# Worked Problems in Binding a Phage Tail Assembly Protein with a Nanobody

The target is a phage tail assembly protein from Alcaligenes, possibly one domain of it. The binder is a nanobody, numbered sequentially along the chain.

Target sequence: MKDETIQKQTPVTTQPGQVELDTPIKRGADVITHVQLRKPKSGELRGLNLANLANLDVSSLIKLIPRISQPALVEQEVANLDPADLTALGVEVATFLAPKKLQQDFQ

Starting binder sequence: QVQLQESGGGLVQPGGSLRLSCAASGSVSLGYIVGWYRQAPGKQREPVAISLSRSNIGYAEPVKGRFTISRDNAQNKVYLQMNSLKPEDTAVYYCWLYQLPTGEESWGQGTQVTVSS

Predicted complex (target, then binder):
Amino acid sequence: MKDETIQKQTPVTTQPGQVELDTPIKRGADVITHVQLRKPKSGELRGLNLANLANLDVSSLIKLIPRISQPALVEQEVANLDPADLTALGVEVATFLAPKKLQQDFQ
Amino acid sequence: QVQLQESGGGLVQPGGSLRLSCAASGSVSLGYIVGWYRQAPGKQREPVAISLSRSNIGYAEPVKGRFTISRDNAQNKVYLQMNSLKPEDTAVYYCWLYQLPTGEESWGQGTQVTVSS
């Protein structure tokens, strides 16, 4: 049985909304290497502008990602992400907001 | 403005394989959706495959299990691996790109794929 240490990471699978971080988040001895985002519910968008989210607005992403991430991140962790990792997460958010008709003929 | 250039089309026997490539250049945004569409003579252009992101991919029913879309975001290239080709796959294949967040669409000029029966 092979055990994975914190310095050797499993490649990201092709799961919608999942991002492998270039710069993992450290929580004491724990390391977060992958963040799974889910599609937000309307109530989770309260106080946020959809156009700003679609434009990868940093302030909006810092507020939204904690609400929809697994493991659940806190705002400070999102605010301290490597910019490339924040961008990757922001792209996933933007794709959740894309018109449904773009996907209706695909499985 | 984004410009798309397809390549890799050609003539292949039934059961064969081809790999199509699409190079995107110009003002490509950080977030974009890419896909492949095809049009056979006398028919409407129809969807083939879509990649909303590297982790979010979909296929049209007739090609599912036979075709694989992939992308290289560093080089802004999109690929379509087509296996187990059938005569009904004969068409001009178009690369398509949808800019996030503007919704601006771009199309390539197409590449001919012919599967001889």

The chemical problem is a mixed surface. Target helices offer small and greasy residues (Ala54, Val91, Ala94, Leu97, Leu102) beside polar ones (Asn55, Glu92, Gln103). Around them lie loops with Pro16, Pro99, Asp105, Phe106 and Gln107. A binder must cover the greasy parts without stranding the polar ones.

In the starting model, the binder's second loop (CDR2) lies over Pro16, Glu92, Thr95 and the tail end near Phe106. Its third loop (CDR3) reaches Leu102 through Trp96 and Tyr98, and Ala54 and Asn55 through Pro101. Framework residue Pro47 rests against Asp105 and Phe106.

Nothing here is measured: the structures are modelled, and whether a change helps, harms or spares binding is likewise a computed judgement. The starting binder is the first reference, and a design replaces it only when predicted to bind better.

## N56S/Y59G

**Problem.** Both changes are in CDR2. Asn56 sits against target Pro16, and Tyr59 shares a backbone-to-backbone hydrogen bond with target Gln107. Suppose N56S/Y59G were present. Would this binder become a poorer binder of the target?

**Solution.** Yes, a poorer one, by prediction. The model finds no reliable placement for either new residue. A likely reason is that serine is smaller than asparagine and glycine has no side chain, leaving less to hold the loop in place. The reference stays.

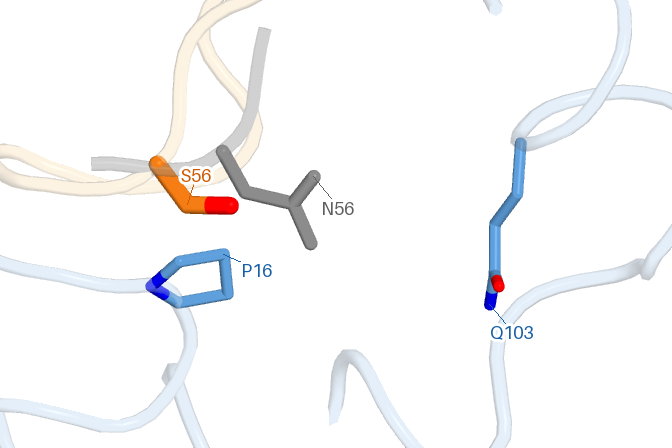
Close-up of N56S with target Pro16 and Gln103; the old side chain is gray, the new one orange and the target blue. Only one of the repeated predictions is pictured each time, with dashes for its possible hydrogen bonds; the discussion ignores those that don't recur across predictions.

## R54L/S55G/G58R/P101R

**Problem.** Three changes fall in CDR2, where Arg54 grazes Thr14, Ser55 brushes the loop from Thr14 to Gln18 and also Glu92, and Gly58 lightly meets Phe106 and Gln107. The fourth is in CDR3, where Pro101 packs on Ala54 and Asn55. Characterise the binding outcome of R54L/S55G/G58R/P101R.

**Solution.** Impaired binding, with a large predicted loss. None of the four new residues has a dependable modelled position. Perhaps a bulky, charged arginine at 101 suits small, nonpolar Ala54 poorly, but four changes together cannot be told apart. The reference stays.

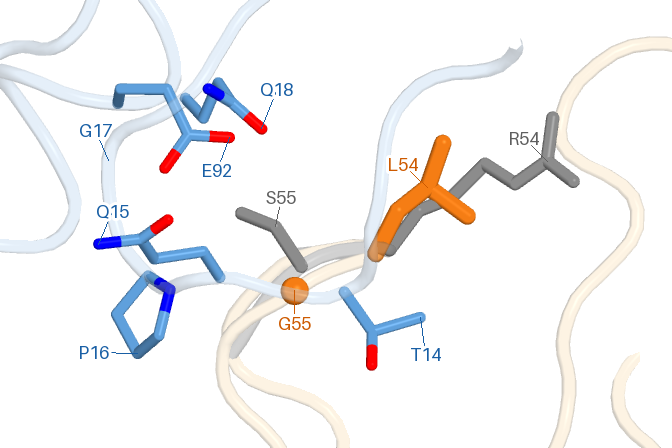
Close-up of R54L and S55G, laid onto the earlier design's pose, with target Thr14 to Gln18 and Glu92.

## G58K/L100I

**Problem.** Gly58, in CDR2, only grazes Phe106 and Gln107. Leu100, in CDR3, only grazes Ala94 and Thr95. What verdict would you give G58K/L100I for binding the target?

**Solution.** Favourable; predicted binding goes up. Lys58 now packs on Gln103, Phe106 and Gln107, and Ile100 packs on Ala94, although Tyr59 loses its backbone bond to Gln107. The likely gain is surface: lysine's long chain can cover target residues that glycine cannot. This design becomes the reference.

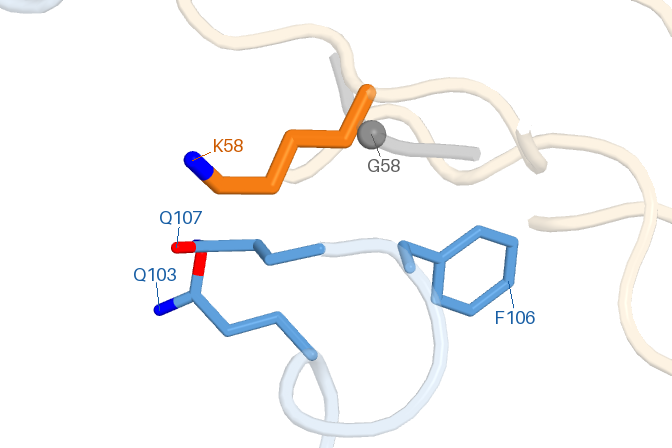
Close-up of G58K with target Gln103, Phe106 and Gln107.

## K58W/Y98L

**Problem.** In the new reference, Lys58 packs on Gln103, Phe106 and Gln107, while Tyr98, in CDR3, packs on Pro99 and Leu102. True or false: K58W/Y98L would cost the binder some of its binding to the target.

**Solution.** True, binding is lost, and by a wide predicted margin. Neither new side chain settles into a trustworthy position. Leucine lacks both the ring and the hydroxyl of tyrosine, which may weaken the hold on Pro99 and Leu102; tryptophan's share of the loss is unknown. The reference stays.

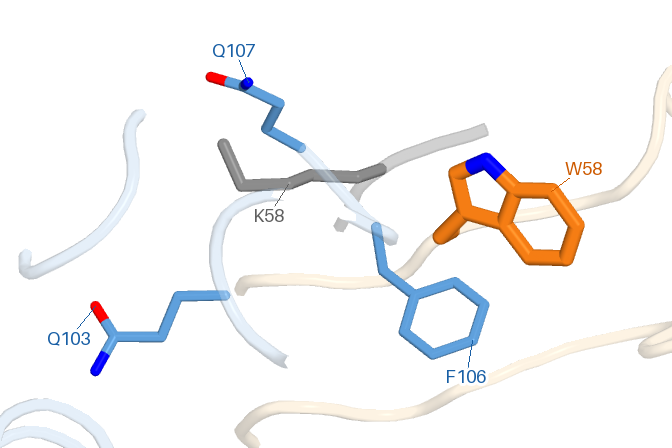
Close-up of K58W with target Gln103, Phe106 and Gln107.

## S55N/N56A

**Problem.** These are neighbours in CDR2. The Ser55 side chain hydrogen-bonds to Glu92 and to the backbone of Gly17, and Asn56 packs on Pro16. We would like to know, if possible, whether the S55N/N56A variant should be considered a downgrade from the running best.

**Solution.** Yes, a downgrade, and a large one by prediction. The model no longer places this stretch with any certainty. Asparagine can still hydrogen-bond but is larger than serine, so it may not fit where Ser55 did. The reference stays.

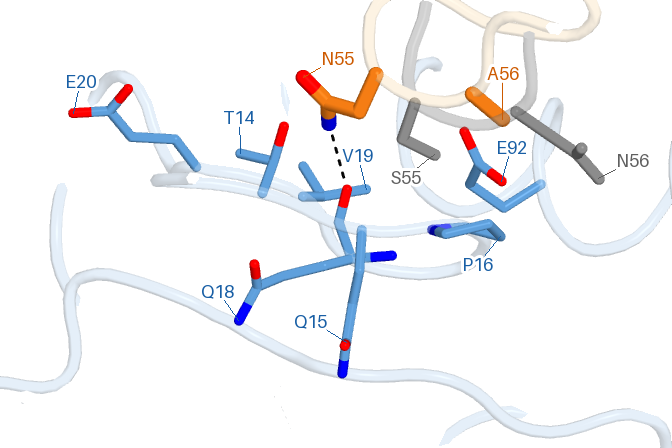
Close-up of S55N and N56A with target residues including Pro16, Val19 and Glu92.

## L52P/P101F

**Problem.** Leu52, in CDR2, packs on Thr95 and Gln103, and its backbone hydrogen-bonds to Thr95. Pro101, in CDR3, packs on Asn55. Suppose L52P/P101F were present. Would this binder become a poorer binder of the target?

**Solution.** Yes, a much poorer one, as modelled. Neither replacement has a firm predicted position. Proline restricts the backbone, which plausibly upsets the bond to Thr95, though bulky Phe101 could be equally to blame. The reference stays.

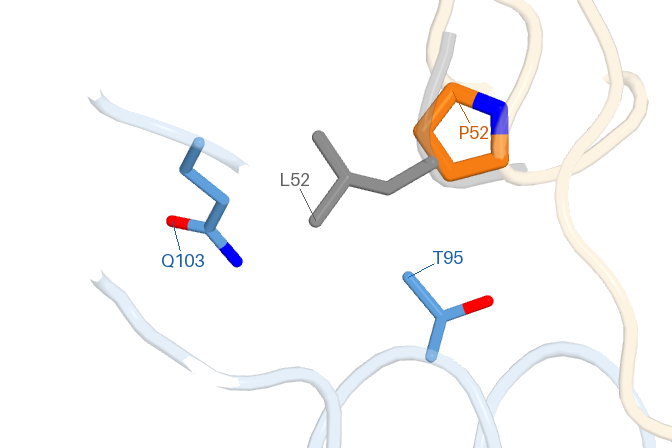
Close-up of L52P with target Thr95 and Gln103.

## N56L/K58Q

**Problem.** Both changes are in CDR2, where Asn56 packs on Pro16 and Lys58 on Gln103, Phe106 and Gln107. Characterise the binding outcome of N56L/K58Q.

**Solution.** Impaired binding, with a large computed drop. The contacts of both new residues are left undefined. Glutamine is polar like lysine but shorter and uncharged, so it may cover this patch less well. The reference stays.

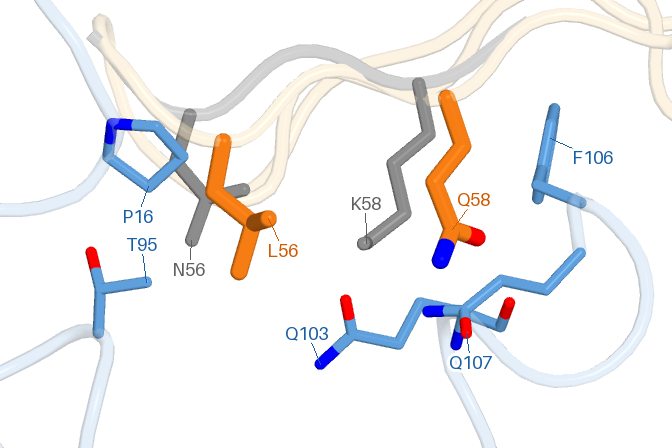
Close-up of N56L and K58Q, laid onto the earlier design's pose, with target Pro16, Thr95, Gln103, Phe106 and Gln107.

## L30Y/I50T/K58D/Y98N

**Problem.** Leu30, in CDR1, packs on Leu56. Ile50, in CDR2, packs on Phe106, near Lys58 with its contacts to Gln103, Phe106 and Gln107. Tyr98, in CDR3, packs on Pro99 and Leu102. What verdict would you give L30Y/I50T/K58D/Y98N for binding the target?

**Solution.** Unfavourable; predicted binding goes down sharply. No new contact can be read from the model with assurance. Asp58 swaps a positive charge for a negative one in a region that includes target Asp105, so repulsion is a reasonable suspicion, but any of the four could contribute. The reference stays.

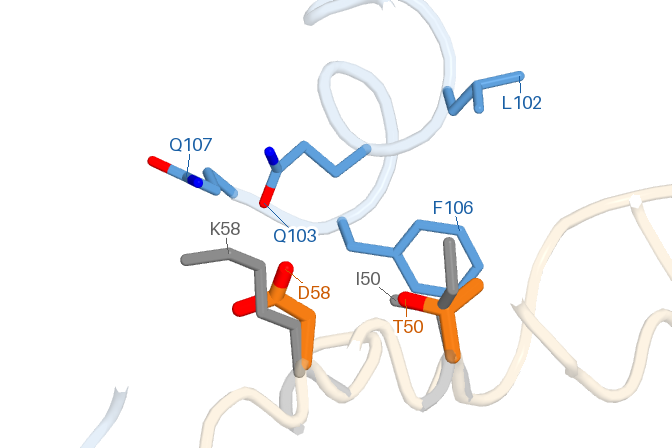
Close-up of I50T and K58D, laid onto the earlier design's pose, with target Leu102, Gln103, Phe106 and Gln107.

## G31A/Y59F

**Problem.** Gly31, in CDR1, barely reaches Val91. Tyr59, in CDR2, only grazes Phe106. True or false: G31A/Y59F would cost the binder some of its binding to the target.

**Solution.** False; it is predicted to gain binding. Ala31 lightly touches Ala54, Leu56 and Ala94, and Phe59 has the backbone bond to Gln107 that the reference lacked. Alanine probably adds a little nonpolar surface without crowding its small neighbours. This design becomes the reference.

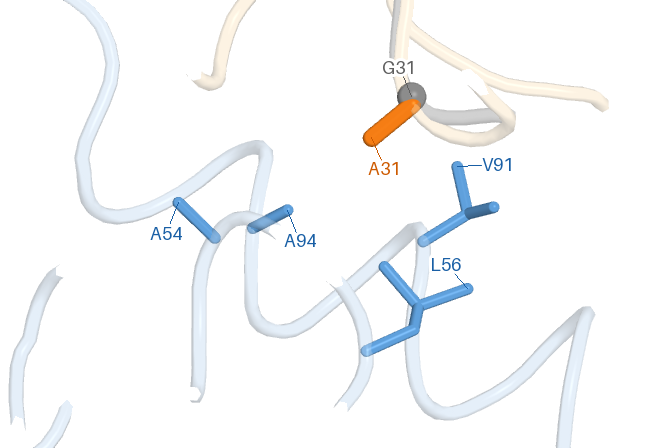
Close-up of G31A with target Ala54, Leu56, Val91 and Ala94.

## V34A/S53T/R54E/P101A

**Problem.** Val34, in CDR1, has no steady contact with the target. In CDR2, Ser53 hydrogen-bonds to Glu92 and Arg54 grazes the same residue. In CDR3, Pro101 packs on Ala54 and Asn55. We would like to know, if possible, whether the V34A/S53T/R54E/P101A variant should be considered a downgrade from the running best.

**Solution.** No, an upgrade, by prediction. Thr53 gives up the bond to Glu92 and packs on Val91 and Thr95. Ala101 keeps Ala54, and Lys58 packs on Gln107. Ala34 and Glu54 make no steady contact, Leu52 loses Thr95, and Ser55 loses its bond to Glu92. Threonine's extra methyl group likely suits Val91, though the credit is shared among four changes. This design becomes the reference.

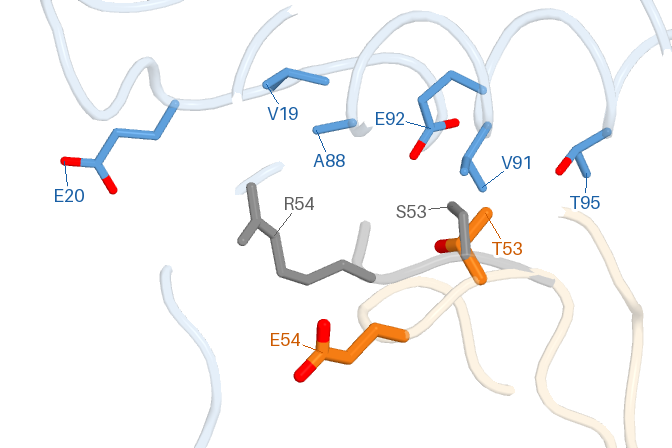
Close-up of S53T and R54E with target residues including Val91, Glu92 and Thr95.

## I50S/S55Y

**Problem.** In CDR2 of the new reference, Ile50 packs on Gln103 and Phe106, while Ser55 merely brushes Thr14. Suppose I50S/S55Y were present. Would this binder become a poorer binder of the target?

**Solution.** Yes, a far poorer one, as computed. Ser50 only grazes Phe106. Tyr55 finds Val19, and Lys58 forms a salt bridge with Asp105, but Lys58 gives up its hydrogen bond to Gln103. Small, polar serine is probably a weak partner for aromatic Phe106, and the new contacts do not make up the loss. The reference stays.

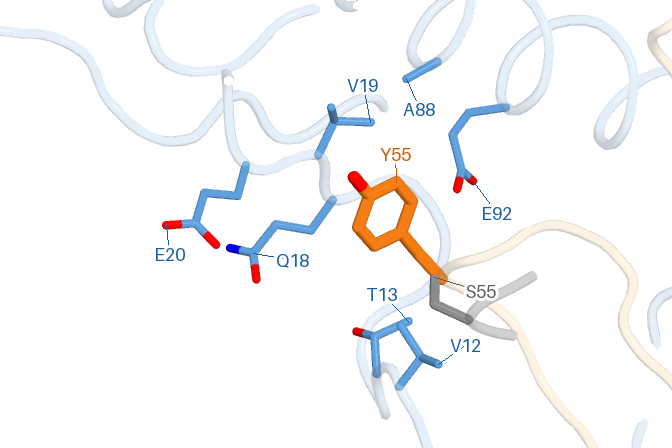
Close-up of S55Y with target residues including Val19, Glu20 and Glu92.

## T53S/F59Y

**Problem.** In CDR2, Thr53 packs on Val91 and Thr95, and Phe59 holds the backbone bond to Gln107. Characterise the binding outcome of T53S/F59Y.

**Solution.** Impaired binding, a plain predicted loss. Ser53 and Ser55 both hydrogen-bond to Glu92, and Lys64 bonds to Gln107, yet Tyr59 lacks the backbone bond and Ile50 loses Gln103. Serine lacks threonine's methyl group, so lost packing on Val91 may outweigh the added polar contacts. The reference stays.

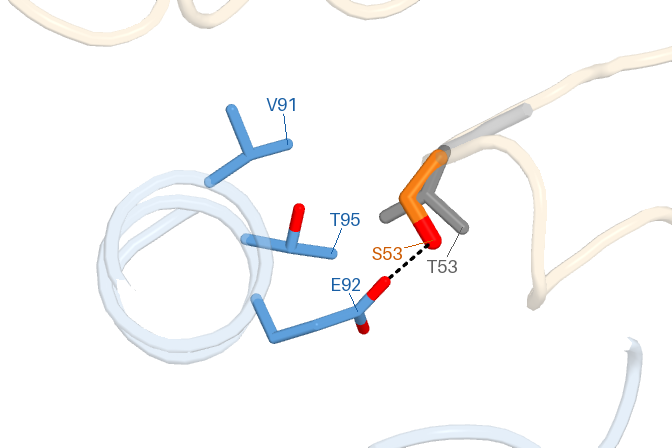
Close-up of T53S with target Val91, Glu92 and Thr95.

## I50T/L52V/K58L/I100V

**Problem.** In CDR2, Ile50 packs on Gln103 and Phe106, Leu52 on Gln103, and Lys58 on Phe106 and Gln107 with a hydrogen bond to Gln103. In CDR3, Ile100 packs on Ala94. What verdict would you give I50T/L52V/K58L/I100V for binding the target?

**Solution.** Unfavourable; predicted binding goes down by a large amount. Much of the packing survives: Thr50 on Phe106, Val52 on Gln103, Leu58 on Gln103 and Phe106, Val100 on Ala94 and Thr95. However, Thr53 loses Val91 and Phe59 its backbone bond. Leu58 is greasy and uncharged, so it cannot replace lysine's hydrogen bond to Gln103, one probable cost among several. The reference stays.

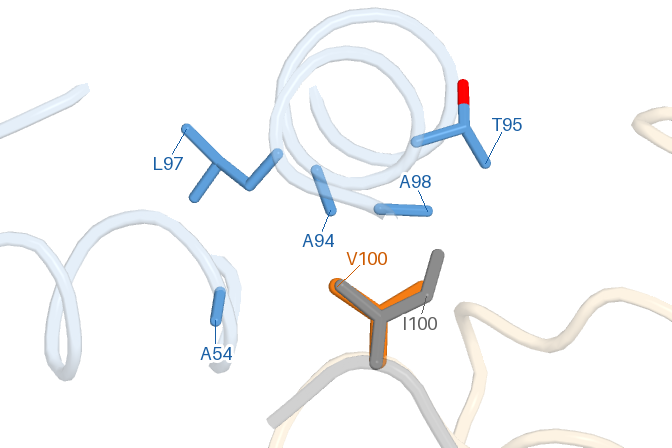
Close-up of I100V with target Ala54, Ala94, Thr95, Leu97 and Ala98.

## F59Y/I100L

**Problem.** Phe59, in CDR2, has the backbone bond to Gln107, and Ile100, in CDR3, packs on Ala94. True or false: F59Y/I100L would cost the binder some of its binding to the target.

**Solution.** True, binding is lost, heavily so by prediction. Leu100 actually touches more, packing on Ala94, Thr95 and Ala98. Tyr59, though, only grazes Phe106 without the backbone bond, and Ile50 loses Gln103. Those losses may matter, but the contacts do not fully explain so large a fall. The reference stays.

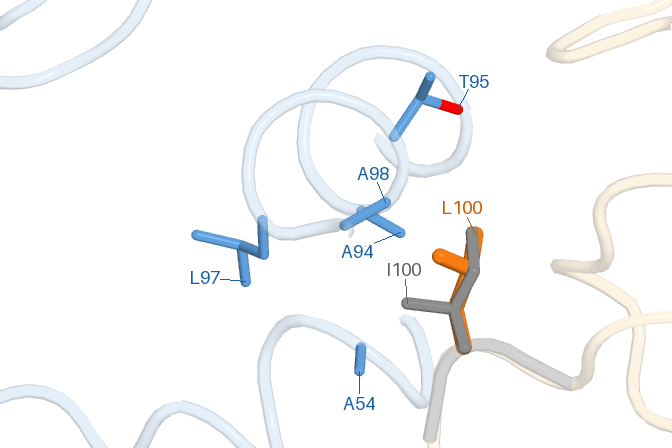
Close-up of I100L with target Ala54, Ala94, Thr95, Leu97 and Ala98.

## A31F/K58R/F59Y/I100L

**Problem.** Ala31, in CDR1, lightly touches Ala54, Leu56 and Ala94. Lys58 bonds to Gln103 and packs on Phe106 and Gln107, Phe59 holds its backbone bond to Gln107, and Ile100 packs on Ala94. We would like to know, if possible, whether the A31F/K58R/F59Y/I100L variant should be considered a downgrade from the running best.

**Solution.** Yes, a downgrade, and a severe one as modelled. None of the four new residues is placed convincingly. Phenylalanine is far larger than alanine and may crowd the spot at 31, but the contributions cannot be separated. The reference stays.

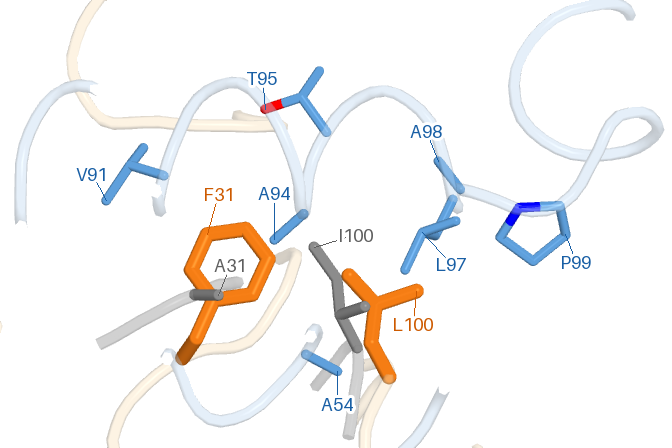
Close-up of A31F and I100L with target residues including Ala54, Val91, Ala94 and Leu97.

## F59Y/A101R

**Problem.** Phe59 holds the backbone bond to Gln107, and Ala101, in CDR3, packs on Ala54. Suppose F59Y/A101R were present. Would this binder become a poorer binder of the target?

**Solution.** Yes, a poorer one, by prediction. Arg101 hydrogen-bonds to Asn55 and packs on it, but leaves Ala54, and Tyr59 only grazes Phe106. One polar bond perhaps does not repay placing a large charged chain where a small nonpolar one sat. The reference stays.

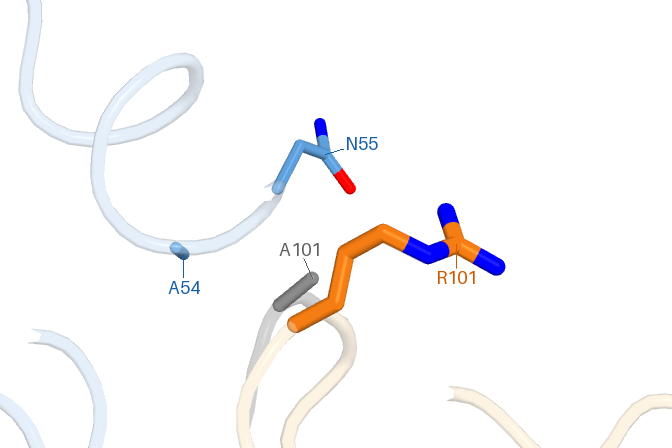
Close-up of A101R with target Ala54 and Asn55.

## L30V/A31I

**Problem.** These neighbours lie in CDR1. Leu30 packs on Leu56, and Ala31 lightly touches Ala54, Leu56 and Ala94. Characterise the binding outcome of L30V/A31I.

**Solution.** Impaired binding, with a large predicted loss. Ile31 packs on Leu56, Val91 and Ala94, and Ile100 adds Leu97 and Ala98. In exchange, Val30 barely meets Leu56, Ala101 loses Ala54 and Ile50 loses Gln103. Isoleucine's bulk may gain contact locally while disturbing the fit elsewhere. The reference stays.

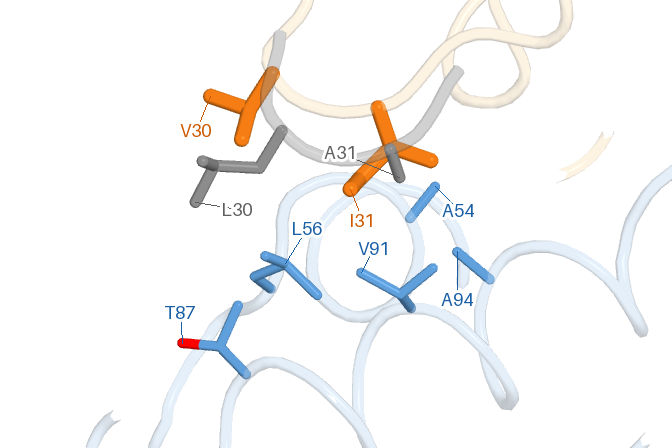
Close-up of L30V and A31I with target Ala54, Leu56, Thr87, Val91 and Ala94.

## L52Y/Y98M

**Problem.** Leu52, in CDR2, packs on Gln103, and Tyr98, in CDR3, packs on Pro99 and Leu102. What verdict would you give L52Y/Y98M for binding the target?

**Solution.** Unfavourable; binding is expected to fall a long way. The model leaves both side chains without a settled position. Tyrosine is bulkier than leucine and may not fit at 52, while the effect of Met98 cannot be separated from it. The reference stays.

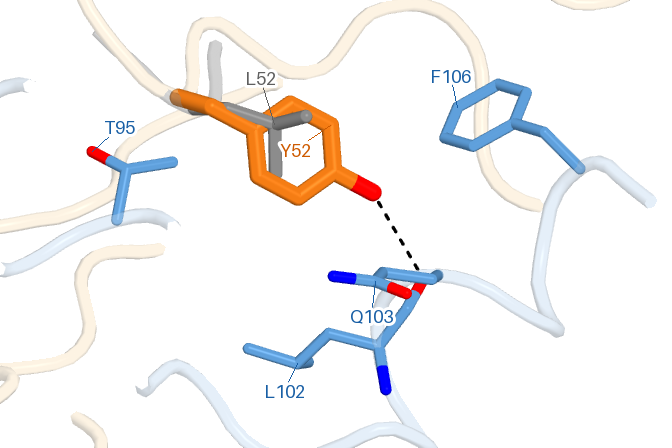
Close-up of L52Y with target Thr95, Leu102, Gln103 and Phe106.

## N56V/Y98F

**Problem.** Asn56, in CDR2, packs on Pro16, and Tyr98, in CDR3, packs on Pro99 and Leu102. True or false: N56V/Y98F would cost the binder some of its binding to the target.

**Solution.** True, binding is lost, a plain drop by prediction. Yet Val56 still packs on Pro16, and Phe98 still packs on Pro99 and Leu102, so the listed contacts do not explain it. Both changes remove a polar group, the amide of asparagine and the hydroxyl of tyrosine, and either loss could matter. The reference stays.

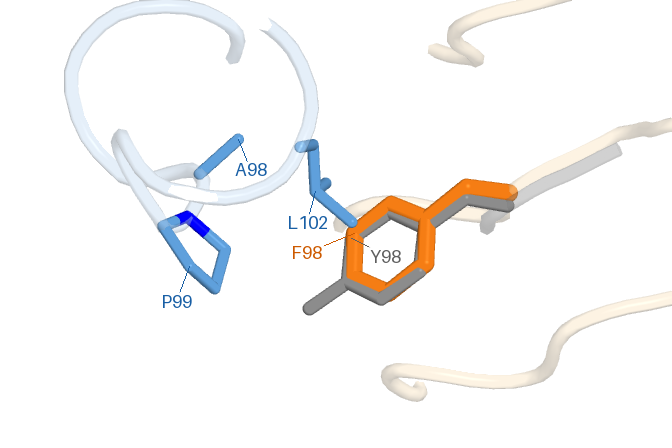
Close-up of Y98F with target Ala98, Pro99 and Leu102.

## The best design

The overall best is therefore the V34A/S53T/R54E/P101A design, which also carries G58K/L100I and G31A/Y59F. It is predicted to bind far better than the starting binder.

Final binder sequence: QVQLQESGGGLVQPGGSLRLSCAASGSVSLAYIAGWYRQAPGKQREPVAISLTESNIKFAEPVKGRFTISRDNAQNKVYLQMNSLKPEDTAVYYCWLYQIATGEESWGQGTQVTVSS

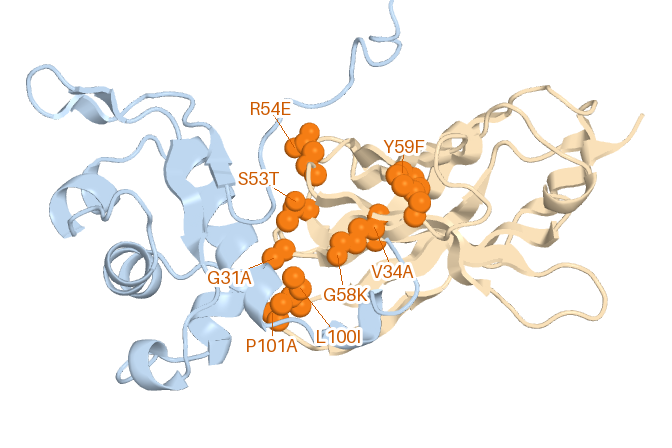
The whole final complex, with the target pale blue, the binder pale orange and the side chains that differ from the start as orange spheres.

## What this target wants from a binder

Every design changed at least two residues, so these lessons are what the predictions favor, not proven effects of single residues.

Near Gln103 and Phe106, they favor nonpolar Ile50 and Leu52, with a long, positive Lys58 beside them. Serine or threonine at 50, and proline, valine or tyrosine at 52, appear only in losing designs. So do tryptophan, glutamine, aspartate, leucine and arginine at 58; arginine's failure shows that charge and length alone do not guarantee success. Phe59 is favored over tyrosine and goes with the backbone bond to Gln107.

On the helix around Ala54, Val91 and Ala94, small or compact nonpolar groups are favored: Ala31, Ala101 and Ile100, with Thr53 against Val91 and Thr95. Larger residues at 31 and 101 are best avoided. Leu30 against Leu56 is worth keeping, as both replacements came in losing designs.

At the edges, Asn56 beside Pro16 and Tyr98 beside Pro99 and Leu102 resist every substitution tried, even those that keep the packing. Trp96 on Leu102 and Pro47 by Asp105 and Phe106 were never changed, so their importance is untested. Ser55 is also best left alone, since glycine, asparagine and tyrosine there all accompany large losses.

The broadest lesson is that more contacts do not ensure better predicted binding. Added hydrogen bonds to Glu92 or Asn55, or wider packing at 31 or 100, came with losses when fit elsewhere suffered.